# Fitting an antibody to a charged and hydrophobic site on a DUF5062 protein

A surface that mixes charged side chains, hydrophobic patches and exposed backbone poses a chemical problem: a binder must cover the nonpolar parts without leaving buried polar groups short of partners. The helices and loops of a DUF5062 family protein from Photobacterium damselae presented such a surface to an antibody Fv. Every structure and every effect on binding described here was computed, not measured.

Target: MNKMKNEAKLIKKALELGFSYAKQQGYGDLDKSVPANYRVEIIYRMLVECKQITPLAVDQEDSIHMKHKLAIWISRLLPPEHELLQ

Starting design: VH: QVQLVQSGAEVKKPGSSVKVSCKASGGNFETAVTSWVRQAPGQGLEYLGYIYPRKGEIRYNQKFKGRVTITADKSTSTAYMELSSLRSEDTAVYYCARYLEIRKGGPLGFYWGQGTMVTVSS VL: DVVMTQSPLSLPVTLGQPASISCRSSQSLVNKDGDQFLYWFQQRPGQSPRRLIYKVSNRDSGVPDRFSGSGSGTDFTLKISRVEAEDVGVYYCMQALQFPLTFGQGTKLEIK

Predicted starting complex, target first:
């Protein structure tokens, strides 16, 4: 698995947008009720449920692969000229 | 938006079986848990068991061991619950419910079907 | 199985007045990380249950802020600060720490 440039910052951005999207989809304010160490998994599973991303293979469903999946997701939503994509 | 639509009401005789379906529209069927809960008339809620299609994981409440079979068909996004050797006390509304399993976070979401009335009478 | 006990089982309330529902579990609902797996559901007449509160005190989306949950360990409370006509129904607590999931007996809230 190849890491993206600025992947850590992309993941942070993905969580921010993911929590906003979760609120729009009726999940409430998940960022206020979820411990930090669950946030990646919760956003990943919500995005799979909402068909925004496809699920990882069962044997790849770990924190590292979930983070990467979120980074890919957000990179498709950002403008191509965005600083995180340079 | 996930919607759960269950099969219609059924009237059954003691000793027979009933199979209730629960079709999910929206959502990703195999990555969610589908649970079954029943409610006898004027009574509380009773958990029957669940299926997690992605892992093939199925668990039954010990109270119903041997009488309940829970299955899923991911090609139609439909879960099934079959209750055998029916008795009059099995008369209840049977609900399917769906949630995402967060290992350390517990159930995320918790959407219910409309319910299926099963009446067992001689 | 974890036994969930609610009180009262019947709760007549005057419109605009507070209501309080107690739920007690036969064992602690706290996991080793400090999370508490206690949930509240509302069932309006003729409808399927709807989740109101997850993990003791967190309201689901669309749940009015007049609903609040509190408690810890084995003792939990659902409060409605000002009961409205739409709040009529049966309220259930549920634990999700151990399989099988188990519910309290329900509390029927009525307007008197």
């Amino acid at each position: 698995m190849n890491k993206m440039k600025n992947e850590a910052k992309l993941i942070k951005k993905a969580l921010e947008l993911g929590f906003s999207y979760a609120k729009q989809q009726g999940y409430g304010d998940l960022d206020k009720s979820v411990p930090a160490n669950y946030r990646v998994e919760i956003i990943y599973r919500m995005l799979v449920e909402c068909k925004q991303i496809t699920p990882l293979a069962v044997d790849q469903e770990d924190s590292i692969h979930m983070k990467h999946k979120l980074a890919i997701w957000i990179s498709r939503l950002l403008p191509p000229e965005h600083e995180l994509l340079q | 938006q996930v919607q759960l639509v269950q099969s219609g009401a059924e009237v059954k005789k003691p000793g027979s079986s009933v199979k209730v379906s629960c079709k999910a529209s929206g959502g990703n069927f195999e990555t969610a848990v589908t649970s079954w809960v029943r409610q006898a008339p004027g009574q509380g809620l009773e958990y029957l068991g669940y299926i997690y299609p992605r892992k093939g994981e199925i668990r039954y409440n010990q109270k119903f061991k041997g009488r309940v079979t829970i299955t899923a068909d991911k090609s139609t996004s439909t879960a099934y619950m079959e209750l055998s050797s029916l008795r009059s006390e099995d008369t209840a509304v049977y609900y399917c419910a769906r949630y995402l399993e967060i290992r350390k976070g517990g159930p995320l979401g918790f959407y219910w079907g409309q319910g299926t009335m099963v009446t067992v009478s001689s | 199985d974890v036994v969930m006990t609610q009180s009262p089982l019947s709760l007549p309330v005057t419109l605009g007045q507070p209501a309080s529902i107690s739920c007690r579990s036969s064992q602690s609902l706290v996991n080793k990380d400090g999370d508490q797996f206690l949930y509240w559901f509302q069932q309006r007449p003729g409808q399927s249950p709807r989740r109101l509160i997850y993990k003791v005190s967190n309201r689901d989306s669309g749940v009015p802020d007049r609903f609040s949950g509190s408690g810890s360990g084995t003792d939990f409370t659902l409060k409605i600060s000002r009961v409205e006509a739409e709040d009529v129904g049966v309220y259930y607590c549920m634990q999700a720490l151990q399989f099988p999931l188990t519910f309290g007996q329900g509390t029927k809230l009525e307007i008197k």

Residues were numbered sequentially along each chain. In the starting model, heavy CDR-H3 lay against the target helix carrying Y38, I42, R45 and E49. CDR-H1 met target V48, CDR-H2 reached the loop around target V58, and the light chain touched target G26, S33 and Y38. Each variant added one mutation to the working design, the best so far, and was compared with it.

## Heavy G105→S

Heavy G105→S was predicted to bind far worse. This CDR-H3 glycine had only grazed target Y38, and with serine the antibody could not be placed reliably. So slight a contact did not explain the loss, although a small hydroxyl group may have been costly to bury while offering little packing in return.

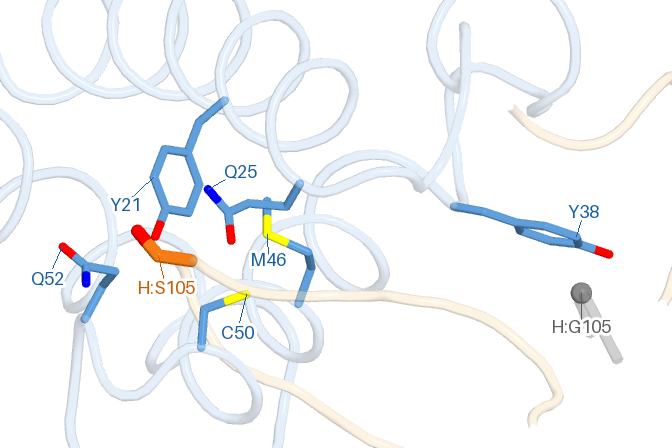
Heavy G105→S laid onto the earlier pose, with the old residue gray, the new one orange, and target Y21, Q25, Y38, M46, C50 and Q52 blue. Here and below, any dashes link polar atoms that lie close in one sampled model; the text follows the consensus of the predictions, so the two can differ.

## Heavy G27→A

Heavy G27→A left predicted binding essentially unchanged. Glycine and alanine alike only brushed target E49 and K51 from CDR-H1, so the added methyl found little to do. Contacts elsewhere rearranged without net benefit: heavy L100 gained packing against target Y27, for instance, while heavy R54 lost it against target P55. Glycine stayed.

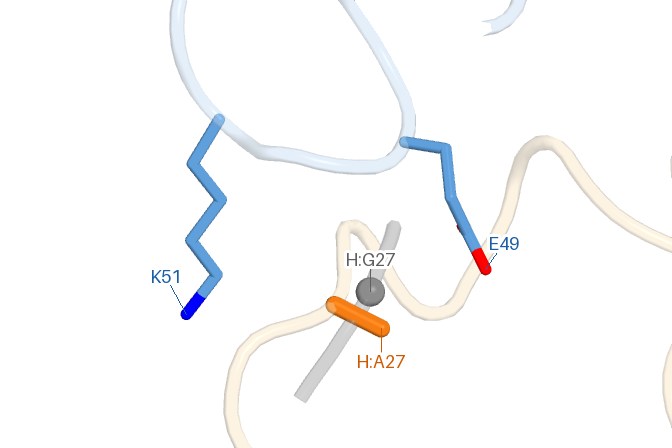
Heavy G27→A beside target E49 and K51.

## Heavy T31→G

By the model, heavy T31→G was much less likely to bind. In CDR-H1, threonine had rested against target V48 and P55, two nonpolar residues suited to its methyl group. The glycine variant gave no dependable complex. Removing the side chain probably sacrificed that packing and may also have loosened the loop.

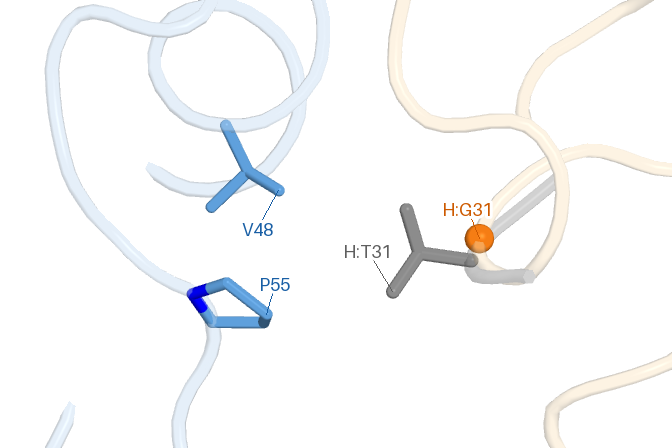
Heavy T31→G with target V48 and P55.

## Heavy G109→D

Predicted binding was sharply reduced by heavy G109→D. This CDR-H3 glycine had no consistent contact with the target, and the variant's position was uncertain, so contacts offered no explanation. Aspartate may have crowded the loop or disfavored a backbone shape that glycine allowed.

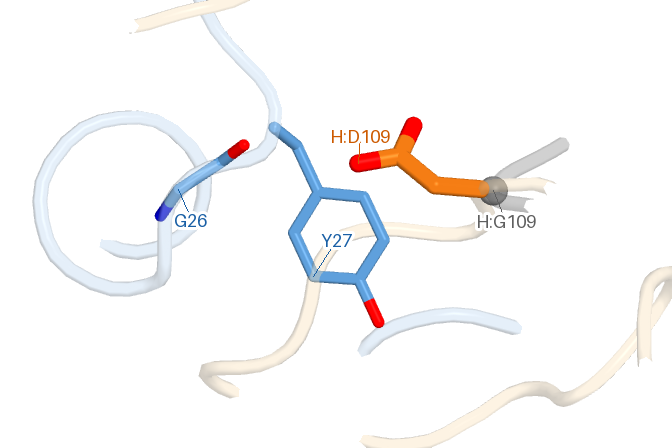
Heavy G109→D laid onto the earlier pose, with target G26 and Y27.

## Heavy L108→T

Heavy L108→T was expected to hurt binding greatly. From CDR-H3, leucine had covered target Y27 and L30, an aromatic and an aliphatic side chain, whereas threonine yielded no convincing arrangement. Being shorter and more polar, it probably could not cover this hydrophobic patch. The starting sequence remained the working design.

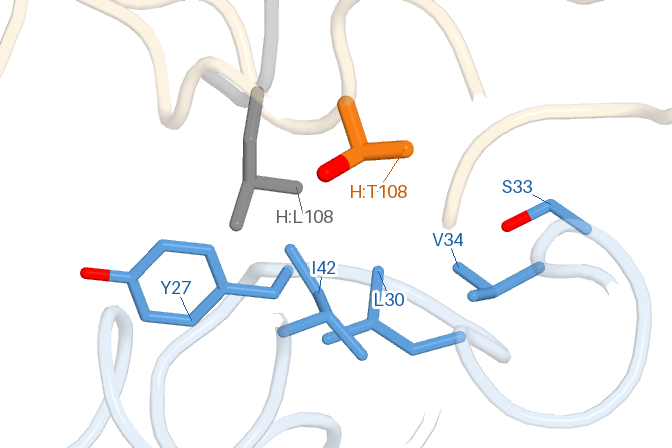
Heavy L108→T among target Y27, L30, S33, V34 and I42.

## Heavy R54→Y

Heavy R54→Y improved predicted binding and was carried forward. The CDR-H2 arginine had lain against target P55 and V58 and hydrogen-bonded to the backbone of target L56. Tyrosine kept that bond and the V58 contact, exchanging P55 for both packing and a hydrogen bond with target E61. Its flat ring may have fitted this loop better, though the comparison did not reveal which contact mattered.

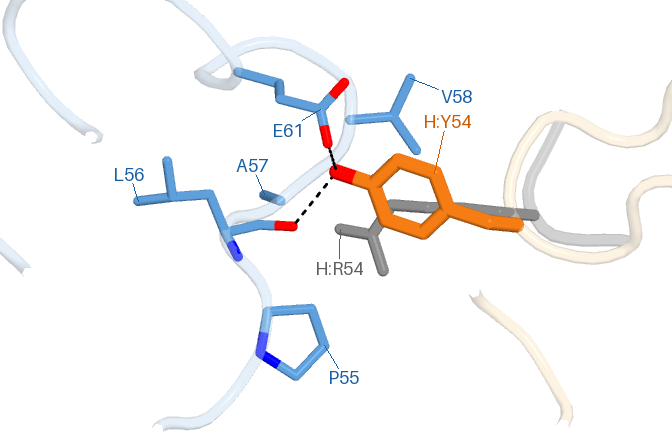
Heavy R54→Y with target P55, L56, A57, V58 and E61.

## Heavy T31→W

With heavy T31→W, the antibody was predicted to bind far worse. Threonine's fit against target V48 and P55 gave way to a complex that could not be modelled with confidence. Since both glycine and tryptophan fared badly, this CDR-H1 position appeared to need a compact side chain, large enough to touch the target without crowding it.

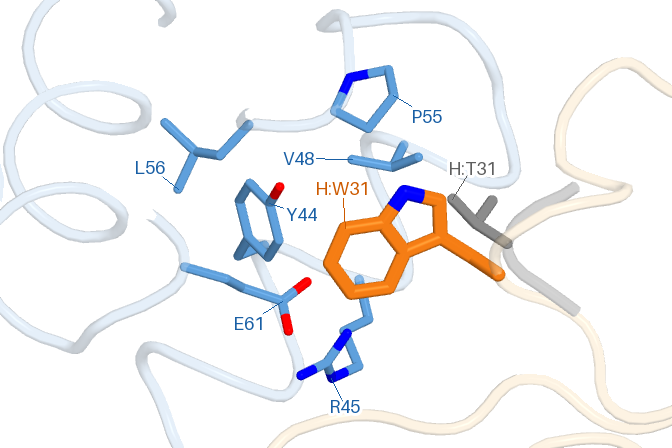
Heavy T31→W laid onto the earlier pose, with target Y44, R45, V48, P55, L56 and E61.

## Heavy Y54→L

Heavy Y54→L greatly reduced predicted binding. Tyrosine had combined packing against target V58 and E61 with hydrogen bonds, while leucine left the binding mode unresolved. Hydrophobicity alone was apparently insufficient, and the shorter, branched side chain may have had the wrong reach or shape.

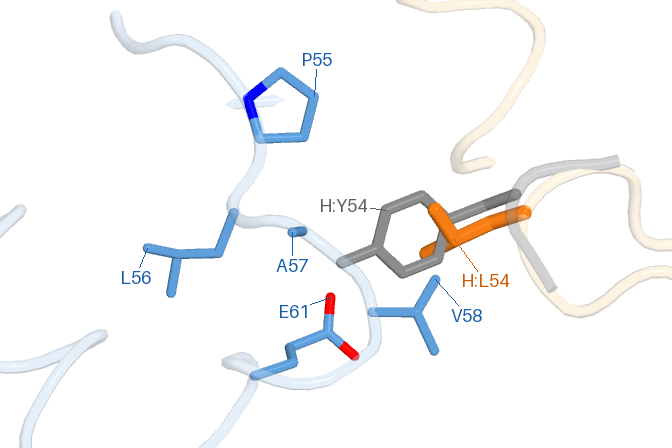
Heavy Y54→L beside target P55 through V58 and E61.

## Heavy G105→W

Heavy G105→W was predicted to bind far better and joined heavy Y54 in the working design. Where glycine had scarcely reached target Y38, tryptophan packed against both Y38 and I42. A salt bridge also appeared between heavy K55 and target E61. The broad indole ring probably buried nonpolar surface that neither glycine nor serine could cover. The serine result therefore had not meant that glycine was indispensable.

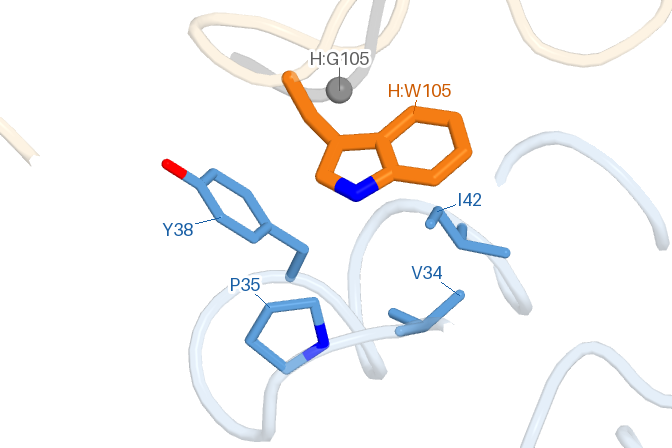
Heavy G105→W with target V34, P35, Y38 and I42.

## Heavy Y54→K

Predicted binding was about the same after heavy Y54→K. In the working design, tyrosine now hydrogen-bonded to the backbone of target L56, A57 and V58, as well as to E61. Lysine kept only the L56 bond and packing against V58, which neighboring heavy K55 also came to touch. Its long hydrocarbon stem and terminal amine seemed an adequate substitute, but tyrosine was retained.

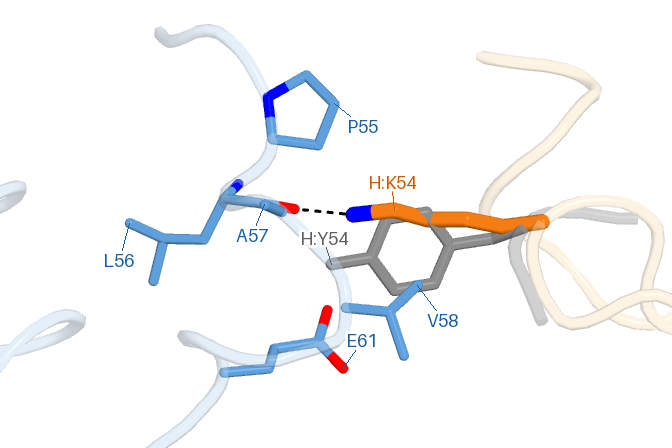
Heavy Y54→K with target P55, L56, A57, V58 and E61.

## Heavy I102→H

Heavy I102→H made binding much less likely, by the model. In CDR-H3, isoleucine had sat against target E41, I42 and R45; histidine kept the first two but lost R45. Heavy L100 also lost its contact with target R45, and the salt bridge from heavy K55 disappeared. Gains elsewhere, including heavy W105 against target P35, did not compensate. Charged side chains have nonpolar stems, and isoleucine probably matched these better than a polar ring did.

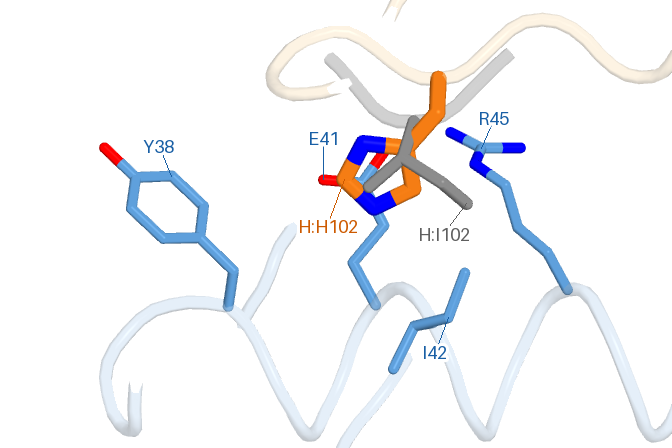
Heavy I102→H among target Y38, E41, I42 and R45.

## Heavy L100→V

Heavy L100→V was expected neither to help nor to hurt appreciably. Valine preserved leucine's packing against target R45 and E49, while heavy W105 reached target V34 and heavy L108 reached target M46. This CDR-H3 position seemed to tolerate a shorter aliphatic side chain, but the mutation was not adopted.

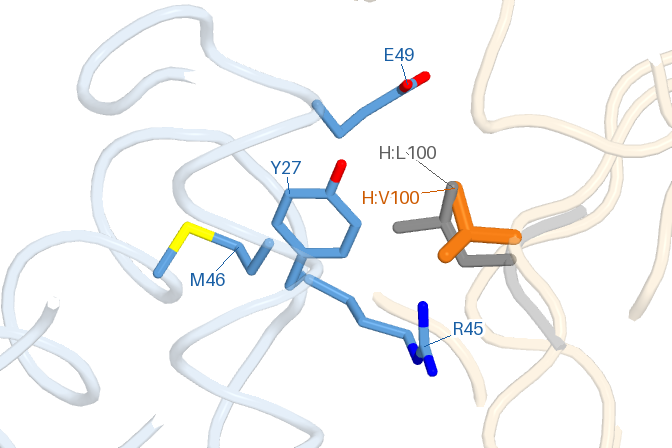
Heavy L100→V with target Y27, R45, M46 and E49.

## Heavy K55→Y

Predicted binding fell steeply with heavy K55→Y. The CDR-H2 lysine had formed a salt bridge with target E61, whereas tyrosine found no lasting partner. The antibody shifted, and heavy N28 lost a backbone-to-backbone hydrogen bond with target E49. The charge pair may have helped to orient the whole interface.

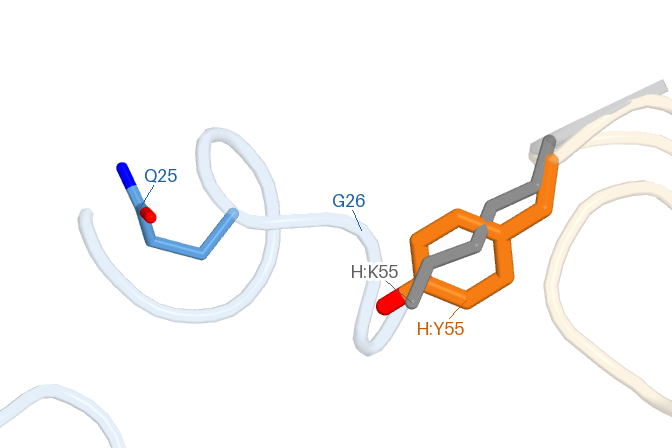
Heavy K55→Y, with the old binder laid onto the new pose and target Q25 and G26 drawn.

## Heavy Y54→F

Heavy Y54→F was predicted to bind about as well as the working design, which kept tyrosine. Phenylalanine gave up the hydrogen bonds and the contact with target E61, resting instead against target P55 and V58. The hydroxyl thus appeared dispensable. Taken with lysine and leucine, this suggested that reach and shape mattered more than any single bond, although arginine's poorer showing indicated that length was not everything.

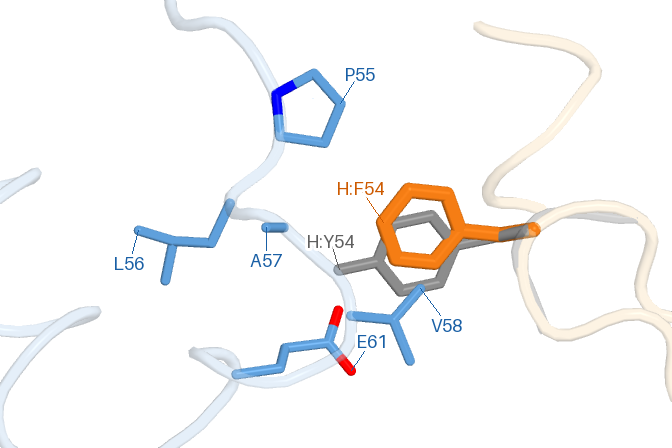
Heavy Y54→F beside target P55 through V58 and E61.

## Light D35→N

Light D35→N was more likely to bind, by the model, and entered the working design. Both side chains hydrogen-bonded from CDR-L1 to target Y38, and the backbone of heavy K104 lost its own bond to that residue, so the contacts did not explain the gain. A neutral amide may have been easier than a carboxylate to remove from water.

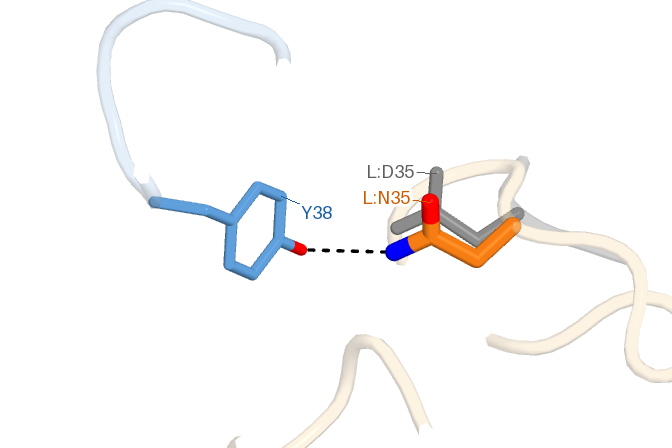
Light D35→N beside target Y38.

## Heavy N28→I

Heavy N28→I reduced predicted binding and was set aside. The CDR-H1 asparagine had leaned on target V48 while its backbone hydrogen-bonded to target E49. Isoleucine held no persistent contact, and the antibody moved on the target. Because the lost bonds came from the backbone, the branched side chain may have acted by altering the loop's shape.

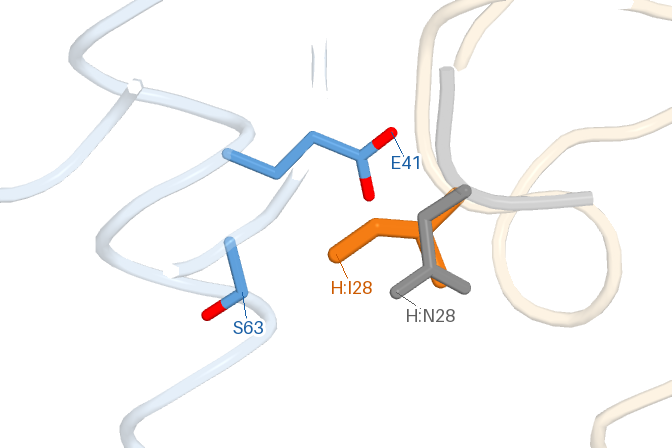
Heavy N28→I, with the old binder laid onto the new pose and target E41 and S63 drawn.

## Heavy R54→Y, heavy G105→W and light D35→N together

The best design carried these three mutations. It was predicted to bind far better than the start, and its interface was modelled with confidence.

Final design: VH: QVQLVQSGAEVKKPGSSVKVSCKASGGNFETAVTSWVRQAPGQGLEYLGYIYPYKGEIRYNQKFKGRVTITADKSTSTAYMELSSLRSEDTAVYYCARYLEIRKWGPLGFYWGQGTMVTVSS VL: DVVMTQSPLSLPVTLGQPASISCRSSQSLVNKDGNQFLYWFQQRPGQSPRRLIYKVSNRDSGVPDRFSGSGSGTDFTLKISRVEAEDVGVYYCMQALQFPLTFGQGTKLEIK

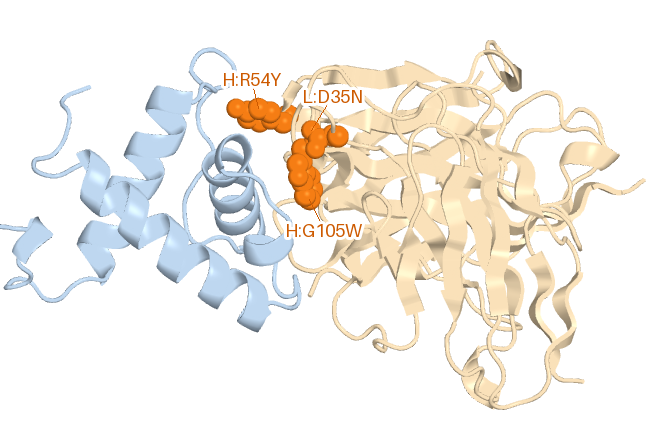
The whole final complex, with the target pale blue, the binder pale orange, and the side chains from heavy R54→Y, heavy G105→W and light D35→N as orange spheres.

## What the predictions favored

The predictions favored a hydrophobic CDR-H3 contact surface: a large aromatic at heavy 105 over target V34, Y38 and I42, isoleucine at heavy 102 against target E41, I42 and R45, and leucine at heavy 108 on target Y27 and L30. Either leucine or valine served at heavy 100. Around this core, they favored a compact threonine at heavy 31, and an aromatic ring or lysine at heavy 54 to meet target V58.

Polar contacts completed the modelled interface. Heavy K55 paired with target E61, and heavy R98, which was never varied, paired with target E49. Asparagine was preferred at heavy 28, where the backbone bonded to target E49, and at light 35, as a neutral partner for target Y38.

The predictions argued against serine at heavy 105, polar replacements at heavy 102 and 108, and aspartate in place of heavy G109. They also disfavored extremes of size at heavy 31, the branched aliphatic residues tried at heavy 28 and 54, and trading the positive charge at heavy 55 for a ring.